A binder for this site on acylphosphatase from Fundicoccus ignavus has to cover a chemically mixed surface. Loops present aliphatic and aromatic side chains alongside backbone groups able to form hydrogen bonds, while a neighboring helix adds both rings and polar groups. The binder here was a nanobody of 121 residues, numbered sequentially rather than by an antibody scheme. All structures and effects on binding described below were computed, not measured.

Target sequence: METYQIIVKGRVQGVGYRAHIYQNASQKDLHGNVRNLSDGSVQIILQGTEEDLKKMLQIVHKKAHPFMNAQHVDTKTIPSVKEYNDFSIIY

Starting nanobody sequence: QVQLQESGGGLVQAGGSLRLSCAASRSTGKMEFANWYRQPPGMQRELVATINSDDKTIYADSVKGRFTISRDRARNTVYLQMNSLKPEDTGVYYCNALLQLEDGDPDLFYWGQGTQVTVSS

Predicted complex (target, then binder):
Amino acid sequence: METYQIIVKGRVQGVGYRAHIYQNASQKDLHGNVRNLSDGSVQIILQGTEEDLKKMLQIVHKKAHPFMNAQHVDTKTIPSVKEYNDFSIIY
Amino acid sequence: QVQLQESGGGLVQAGGSLRLSCAASRSTGKMEFANWYRQPPGMQRELVATINSDDKTIYADSVKGRFTISRDRARNTVYLQMNSLKPEDTGVYYCNALLQLEDGDPDLFYWGQGTQVTVSS
């Protein structure tokens, strides 16, 4: 059980990207959250296994439409200081 | 409950035209983005056309110059005008849209149930 921080850069704000991540993550019972960052990127927090990370990365690279594009994805493990029991959008 | 309803599909001869419509059936939500997808027989669903909140459009190469996506904001409806239809355009056409619902609800993507388009040679 790990906690992952995933930072997504590209055309990912103002295009429904958080909705895309939220809906797909919820359908797969993934735990964590997604939020916009002030630099125009999107942060995803994912708590789970490496298998869960693989599922999330597939979602991250999928496009709901062509105006949406994940150009650069950076993933790292962070300390598990909190337990996540659902997936949410943070505004 | 929010639902997208497609209409306008049918059987048409090659070279003919159809106009598809997609409307929220009982929603006051605004369509921010709308997409048309199609699923040809025995193939995976593929994007056909997209219209964003600023009415900018993107098309699949296979339909450029023949299909036009447009929107009527007053009717909260998106359209796909399909001209010069070919047998390879045959498939189930799906509407997919990002809806801004009531205050407090998250903006989410919704799918219609699909409408069949059959183009005979």

The starting design, which served as the first lead, met the target's loop from Ala64 to Phe67 with CDR1, CDR2 and the framework, and laid CDR3 along the helix from Ala19 to Gln23. Every substitution below is in the nanobody, and each mutant was built from, and compared with, the current lead.

The first mutant combined N35M, K56I and L108T. Asn35 had hydrogen-bonded to the backbone of the target's Ala64, Lys56 had rested against Phe67, and Leu108 had touched Ala19, Tyr22 and Gln23. The combination was expected to reduce affinity greatly. No reliable binding mode emerged, and although methionine cannot replace the asparagine's hydrogen bond, no single substitution could be blamed.

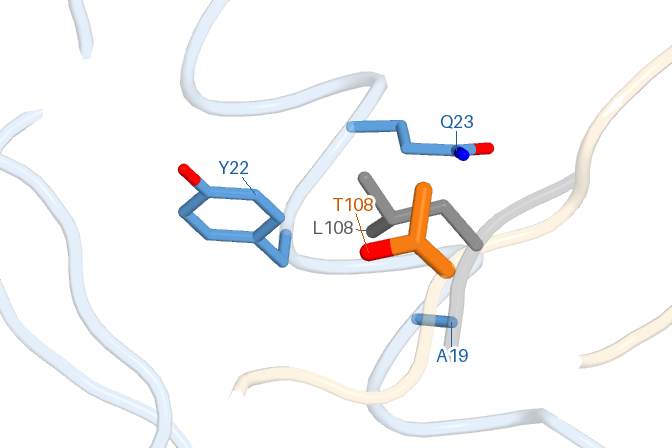
L108T near target Ala19, Tyr22 and Gln23, with the old side chain gray, the new one orange and the target's residues blue. Each close-up shows one of several predicted models, with close polar atoms joined by dashes; some don't hold up in repeat predictions, and the text doesn't count them.

N52V changed a CDR2 asparagine that lay against the target's Phe67. Alone, it was expected to cause a large drop in affinity. The complex could not be modelled with confidence, suggesting that a more hydrophobic side chain did not by itself suit the space beside this ring.

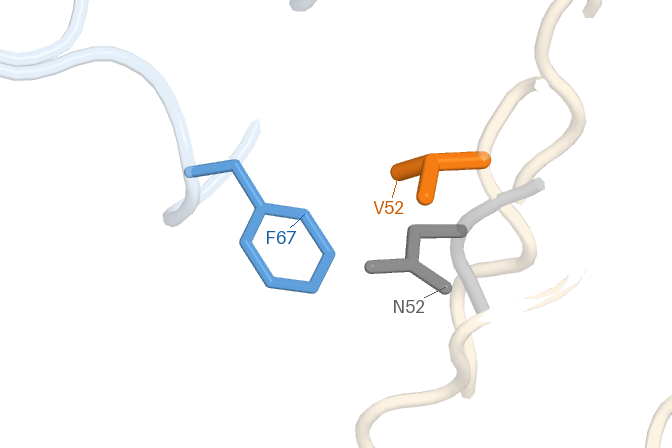
N52V beside target Phe67.

F33L, L98Q and P106Q came together. Phe33 in CDR1 had contacted the target's Val15, His65 and Phe67, while in CDR3 Leu98 had covered Gly16 and Pro106 had grazed Ile89 and Tyr91. Affinity was expected to fall sharply. The pose became uncertain, perhaps because glutamine put polar groups in place of nonpolar ones or freed a loop that proline had restrained.

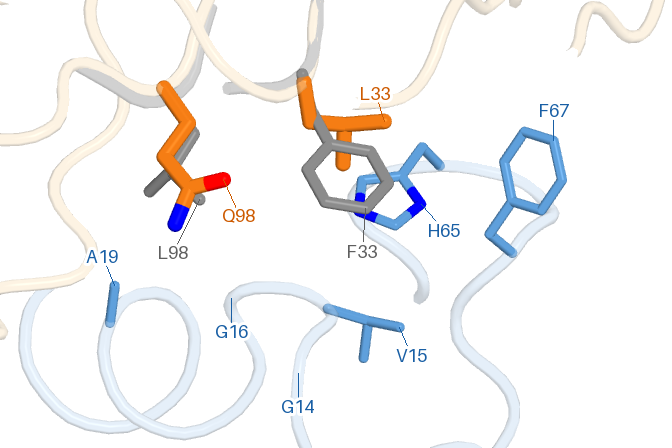
F33L and L98Q, overlaid on the earlier pose, near target Val15, Gly16, His65 and Phe67.

L108F with F109L exchanged two CDR3 neighbors. Leu108 had lain along the target's helix, and Phe109 had nestled among Gly16, Ala19, His20, Ala64 and His65, its backbone hydrogen-bonded to Gln23. The swap was expected to reduce affinity severely. It gave no trustworthy complex despite an unchanged composition, so the placement of each shape probably mattered.

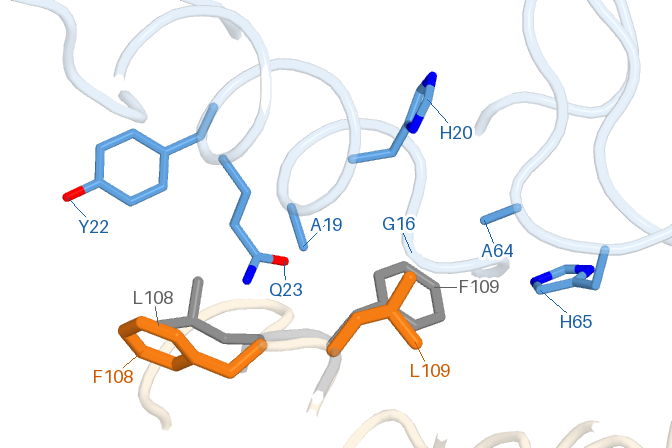
L108F and F109L, overlaid on the earlier pose, near target Gly16, Ala19, His20, Tyr22 and Gln23.

L108I replaced the leucine touching the target's Ala19, Tyr22 and Gln23 with its isomer. This was expected to reduce affinity. Ile108 kept Tyr22 and Gln23 but missed Ala19, and the nanobody's Phe109 lost Ala64 and His65, although the backbone of its Asp107 gained a hydrogen bond to Tyr91. Branching close to the backbone may have shifted the loop.

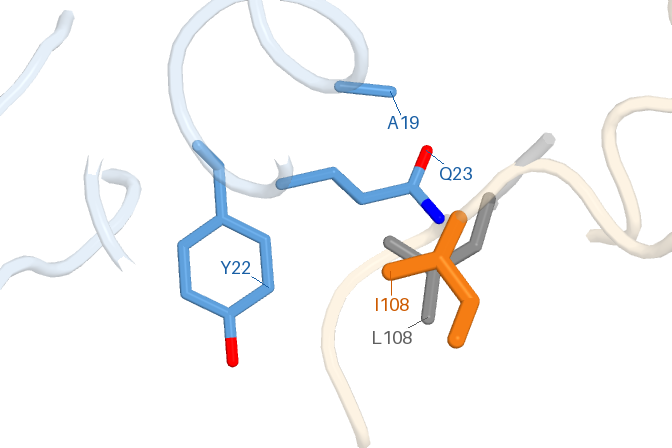
L108I beside target Ala19, Tyr22 and Gln23.

L108S put a small, polar residue at the same helix contact. A steep loss of affinity was expected. No dependable pose was found, plausibly because serine offered too little nonpolar surface to cover the target's Tyr22.

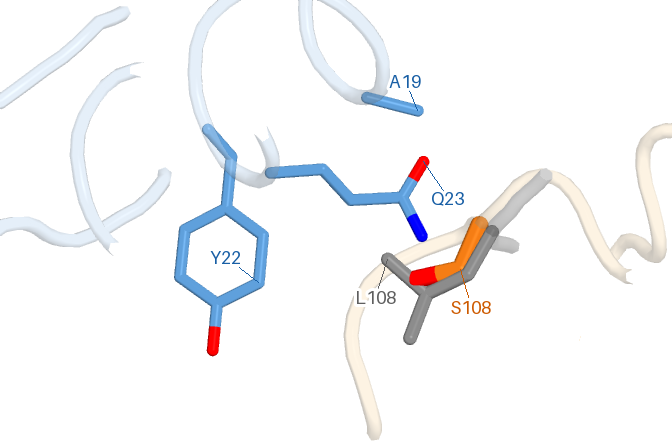
L108S beside target Ala19, Tyr22 and Gln23.

N52Q lengthened the amide next to the target's Phe67 by one methylene. It was expected to lower affinity drastically. With no convincing complex to inspect, the cause was unclear, but keeping the amide was evidently not enough.

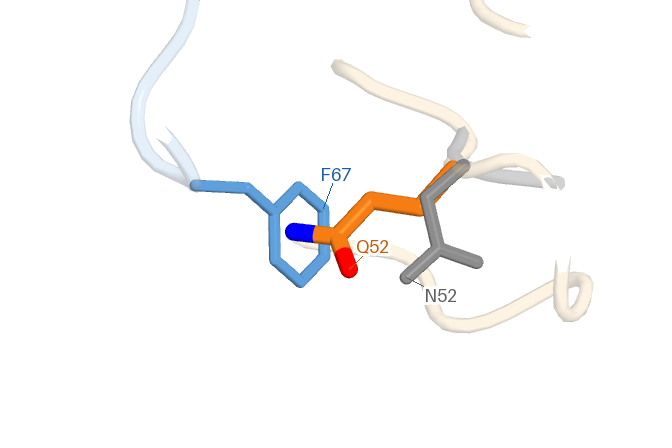
N52Q, overlaid on the earlier pose, beside target Phe67.

K56L, L108Y and F109D altered one contact with the target's Phe67 and both main CDR3 contacts with its helix. Together they were expected to reduce affinity heavily. The binding mode was unresolved. Burying a carboxylate where a phenyl ring had sat would be costly, though the other substitutions may have contributed.

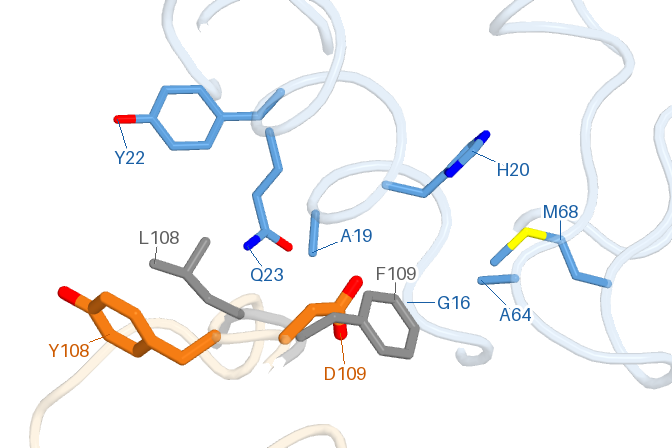
F109D and L108Y, overlaid on the earlier pose, near target Gly16, Ala19, His20, Tyr22 and Gln23.

N52T, L108S and F109A also changed residues facing the target's Phe67 and helix. The expected result was much lower affinity, and the model settled on no clear pose. L108S had already been damaging alone, and alanine probably left the space around position 109 unfilled.

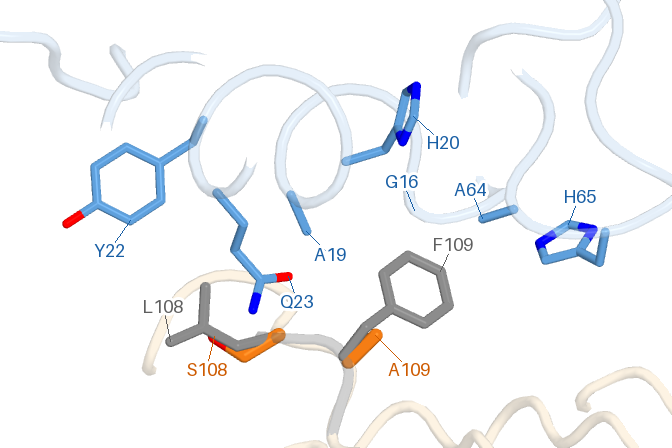
F109A and L108S, overlaid on the earlier pose, near target Gly16, Ala19, His20, Tyr22 and Gln23.

P106I, L108Q and F109W replaced the proline near the target's Ile89 and Tyr91, the leucine on the helix, and the phenylalanine between Gly16 and His65. This mutant was expected to reduce affinity. Its pose was too uncertain to show whether the lost proline, the polar glutamine or the larger ring was responsible.

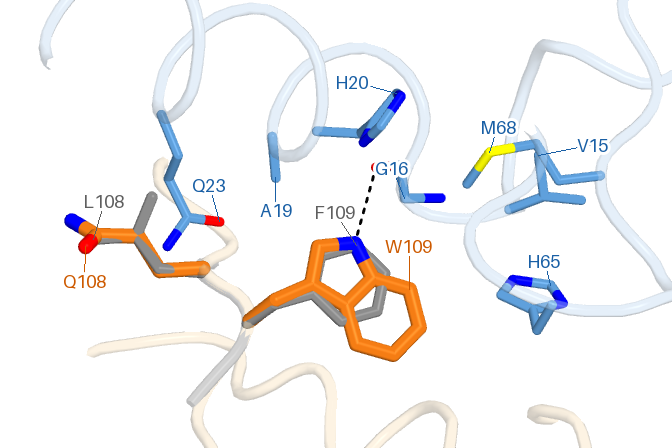
F109W and L108Q near target Gly16, Ala19, His20, Gln23 and His65.

T57K, L108V and F109W changed a CDR2 threonine that only brushed the target's Phe67, along with the same two helix contacts. Here too, affinity was expected to decline. Lys57 made no lasting contact and Val108 scarcely reached Gln23, whereas Trp109 kept the phenylalanine's partners and added a hydrogen bond to the backbone of Gly16. The shortened side chain at 108 was a likely liability.

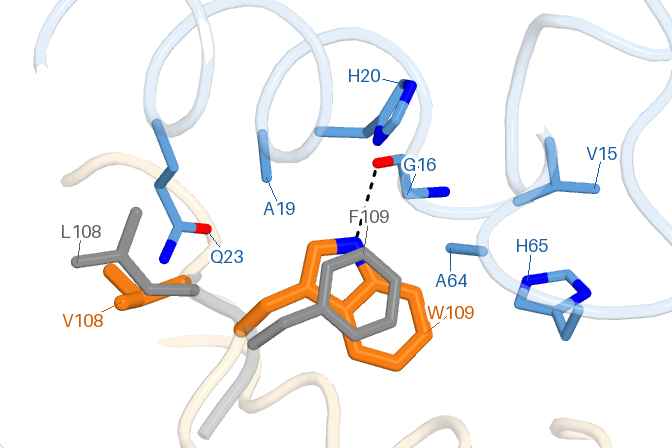
F109W and L108V near target Gly16, Ala19, His20, Gln23 and His65.

F33Y, T50N and T57V all bordered the target's Phe67, with Phe33 also touching Val15 and His65, and Thr50 touching His65 and Pro66. The trio was expected to reduce affinity substantially. No credible pose remained, possibly because the new hydroxyl and amide lacked partners in a largely nonpolar patch.

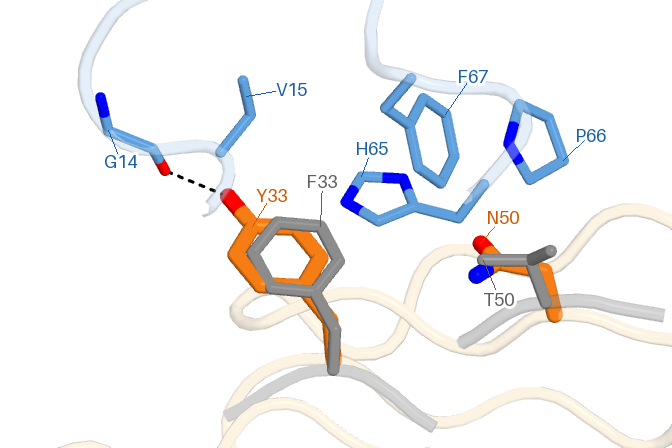
F33Y and T50N near target Val15, His65, Pro66 and Phe67.

F109W was then tested alone, enlarging the ring among the target's Gly16, Ala19, His20, Ala64 and His65. It was expected to enhance affinity, and became the current lead. Trp109 gave up His20 and Ala64 but kept the other contacts, including the backbone bond to Gln23, and hydrogen-bonded to the backbone of Gly16. The indole NH, a donor that phenylalanine lacks, probably explained the gain. In the two earlier mutants containing it, the accompanying substitutions had apparently outweighed this benefit.

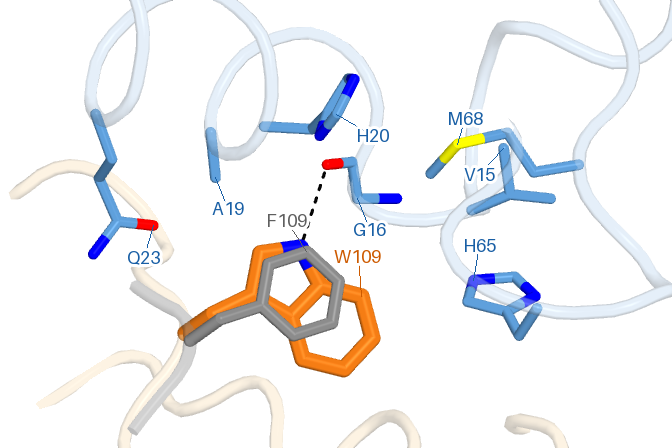
F109W among target Val15, Gly16, Ala19, His20, Gln23, His65 and Met68.

F33I, made on the Trp109 lead, removed the ring that touched the target's Val15, His65 and Phe67. It was expected to leave affinity about the same, and was not adopted. Ile33 lost Phe67 but retained Val15 and His65, suggesting that an aliphatic side chain could do most of this job.

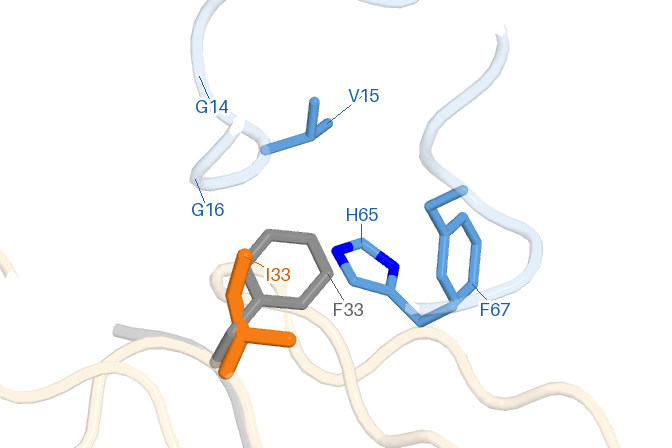
F33I near target Val15, His65 and Phe67.

F33I was next paired with I58S, which shrank a CDR2 residue lying on the target's Pro66 and Phe67. The pair was expected to enhance affinity, and both substitutions entered the current lead. Ile33 again touched Val15 and His65, and Ser58 kept both of its predecessor's partners. Since F33I alone had been neutral, the gain pointed to I58S, at least alongside Ile33, but the contacts did not reveal why.

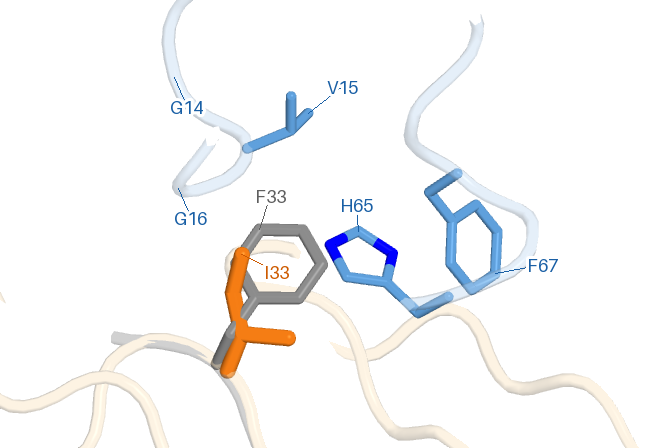
F33I, in the mutant also carrying I58S, near target Val15, His65 and Phe67.

N52W, D107E and L108M followed. In the current lead, Asn52 touched the target's Phe67, Asp107 skimmed Ala19 and Tyr91, and Leu108 lay on Tyr22 and Gln23. This mutant was expected to enhance affinity greatly, and all three substitutions were carried forward. Trp52 bridged Val15 and Phe67, the backbone of Glu107 hydrogen-bonded to Tyr91, and Met108 kept the leucine's contacts.

The neighbors rearranged as well. The nanobody's Tyr37 traded its hydrogen bond to the Ala64 backbone for bonding and packing with His65, its Asn35 met Phe67, and its Ile33 and Thr50 left His65. A broad indole may span two nonpolar residues as valine and glutamine could not, and flexible methionine may fit the helix well, but none of the three substitutions was tested alone.

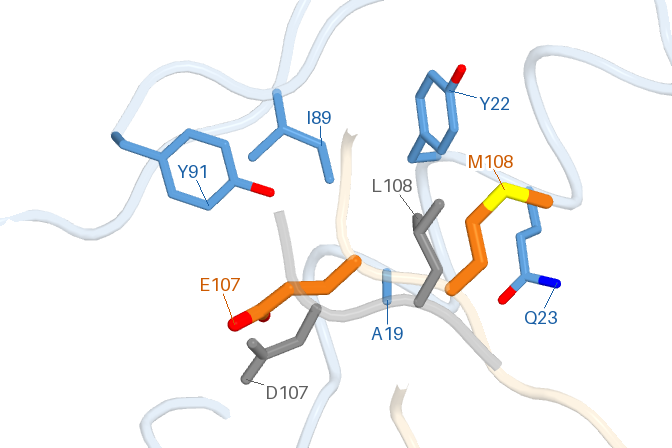
L108M and D107E near target Ala19, Tyr22, Gln23, Ile89 and Tyr91.

D105L, P106E and E107Y rewrote a stretch of CDR3 in which Asp105 lightly touched the target's Tyr91, Pro106 now rested on Tyr22, and Glu107 bonded to Tyr91 through its backbone. A large reduction in affinity was expected. The complex was no longer well defined, perhaps because losing proline both loosened the loop and put a charge against Tyr22.

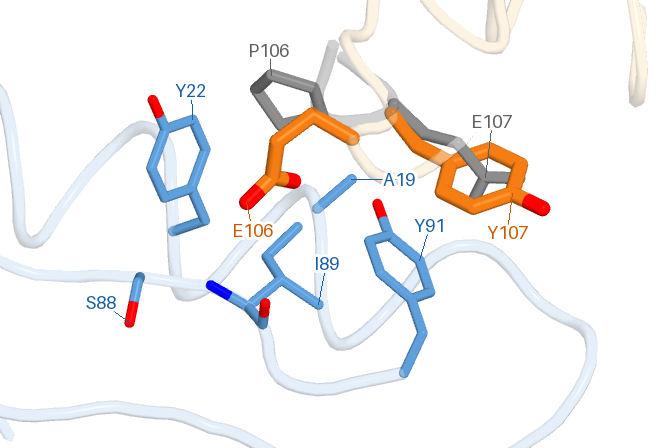
P106E and E107Y, overlaid on the earlier pose, near target Ala19, Tyr22, Ser88, Ile89 and Tyr91.

The best design overall therefore carried F33I, N52W, I58S, D107E, L108M and F109W. It was expected to have far higher affinity than the starting nanobody, and its interface was modelled with confidence.

Final nanobody sequence: QVQLQESGGGLVQAGGSLRLSCAASRSTGKMEIANWYRQPPGMQRELVATIWSDDKTSYADSVKGRFTISRDRARNTVYLQMNSLKPEDTGVYYCNALLQLEDGDPEMWYWGQGTQVTVSS

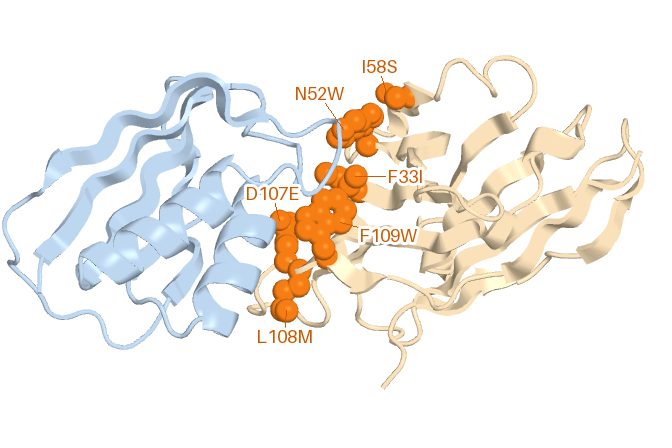
The final complex, with the target pale blue, the nanobody pale orange and the side chains that differ from the start as orange spheres.

The predictions favored tryptophan at nanobody position 109, where it bonded to the backbone of the target's Gly16 and finally packed on Gly16, Ala19, His65, Phe67 and Met68. They also favored covering Val15 and Phe67 with nonpolar groups, supplied in the best design by Ile33, Trp52 and the framework's Leu47, with Asn35 against Phe67, Tyr37 bonding to His65 and a small serine at 58. Along the helix, they favored keeping Pro106 against Tyr22 and a long nonpolar side chain, leucine or methionine, at 108, while the backbones of 107 and 109 bonded to Tyr91 and Gln23. They argued against serine or beta-branched residues at 108 and against valine or glutamine at 52. Shrinking or charging 109 and replacing Pro106 also looked unfavorable, although that evidence came only from combined substitutions.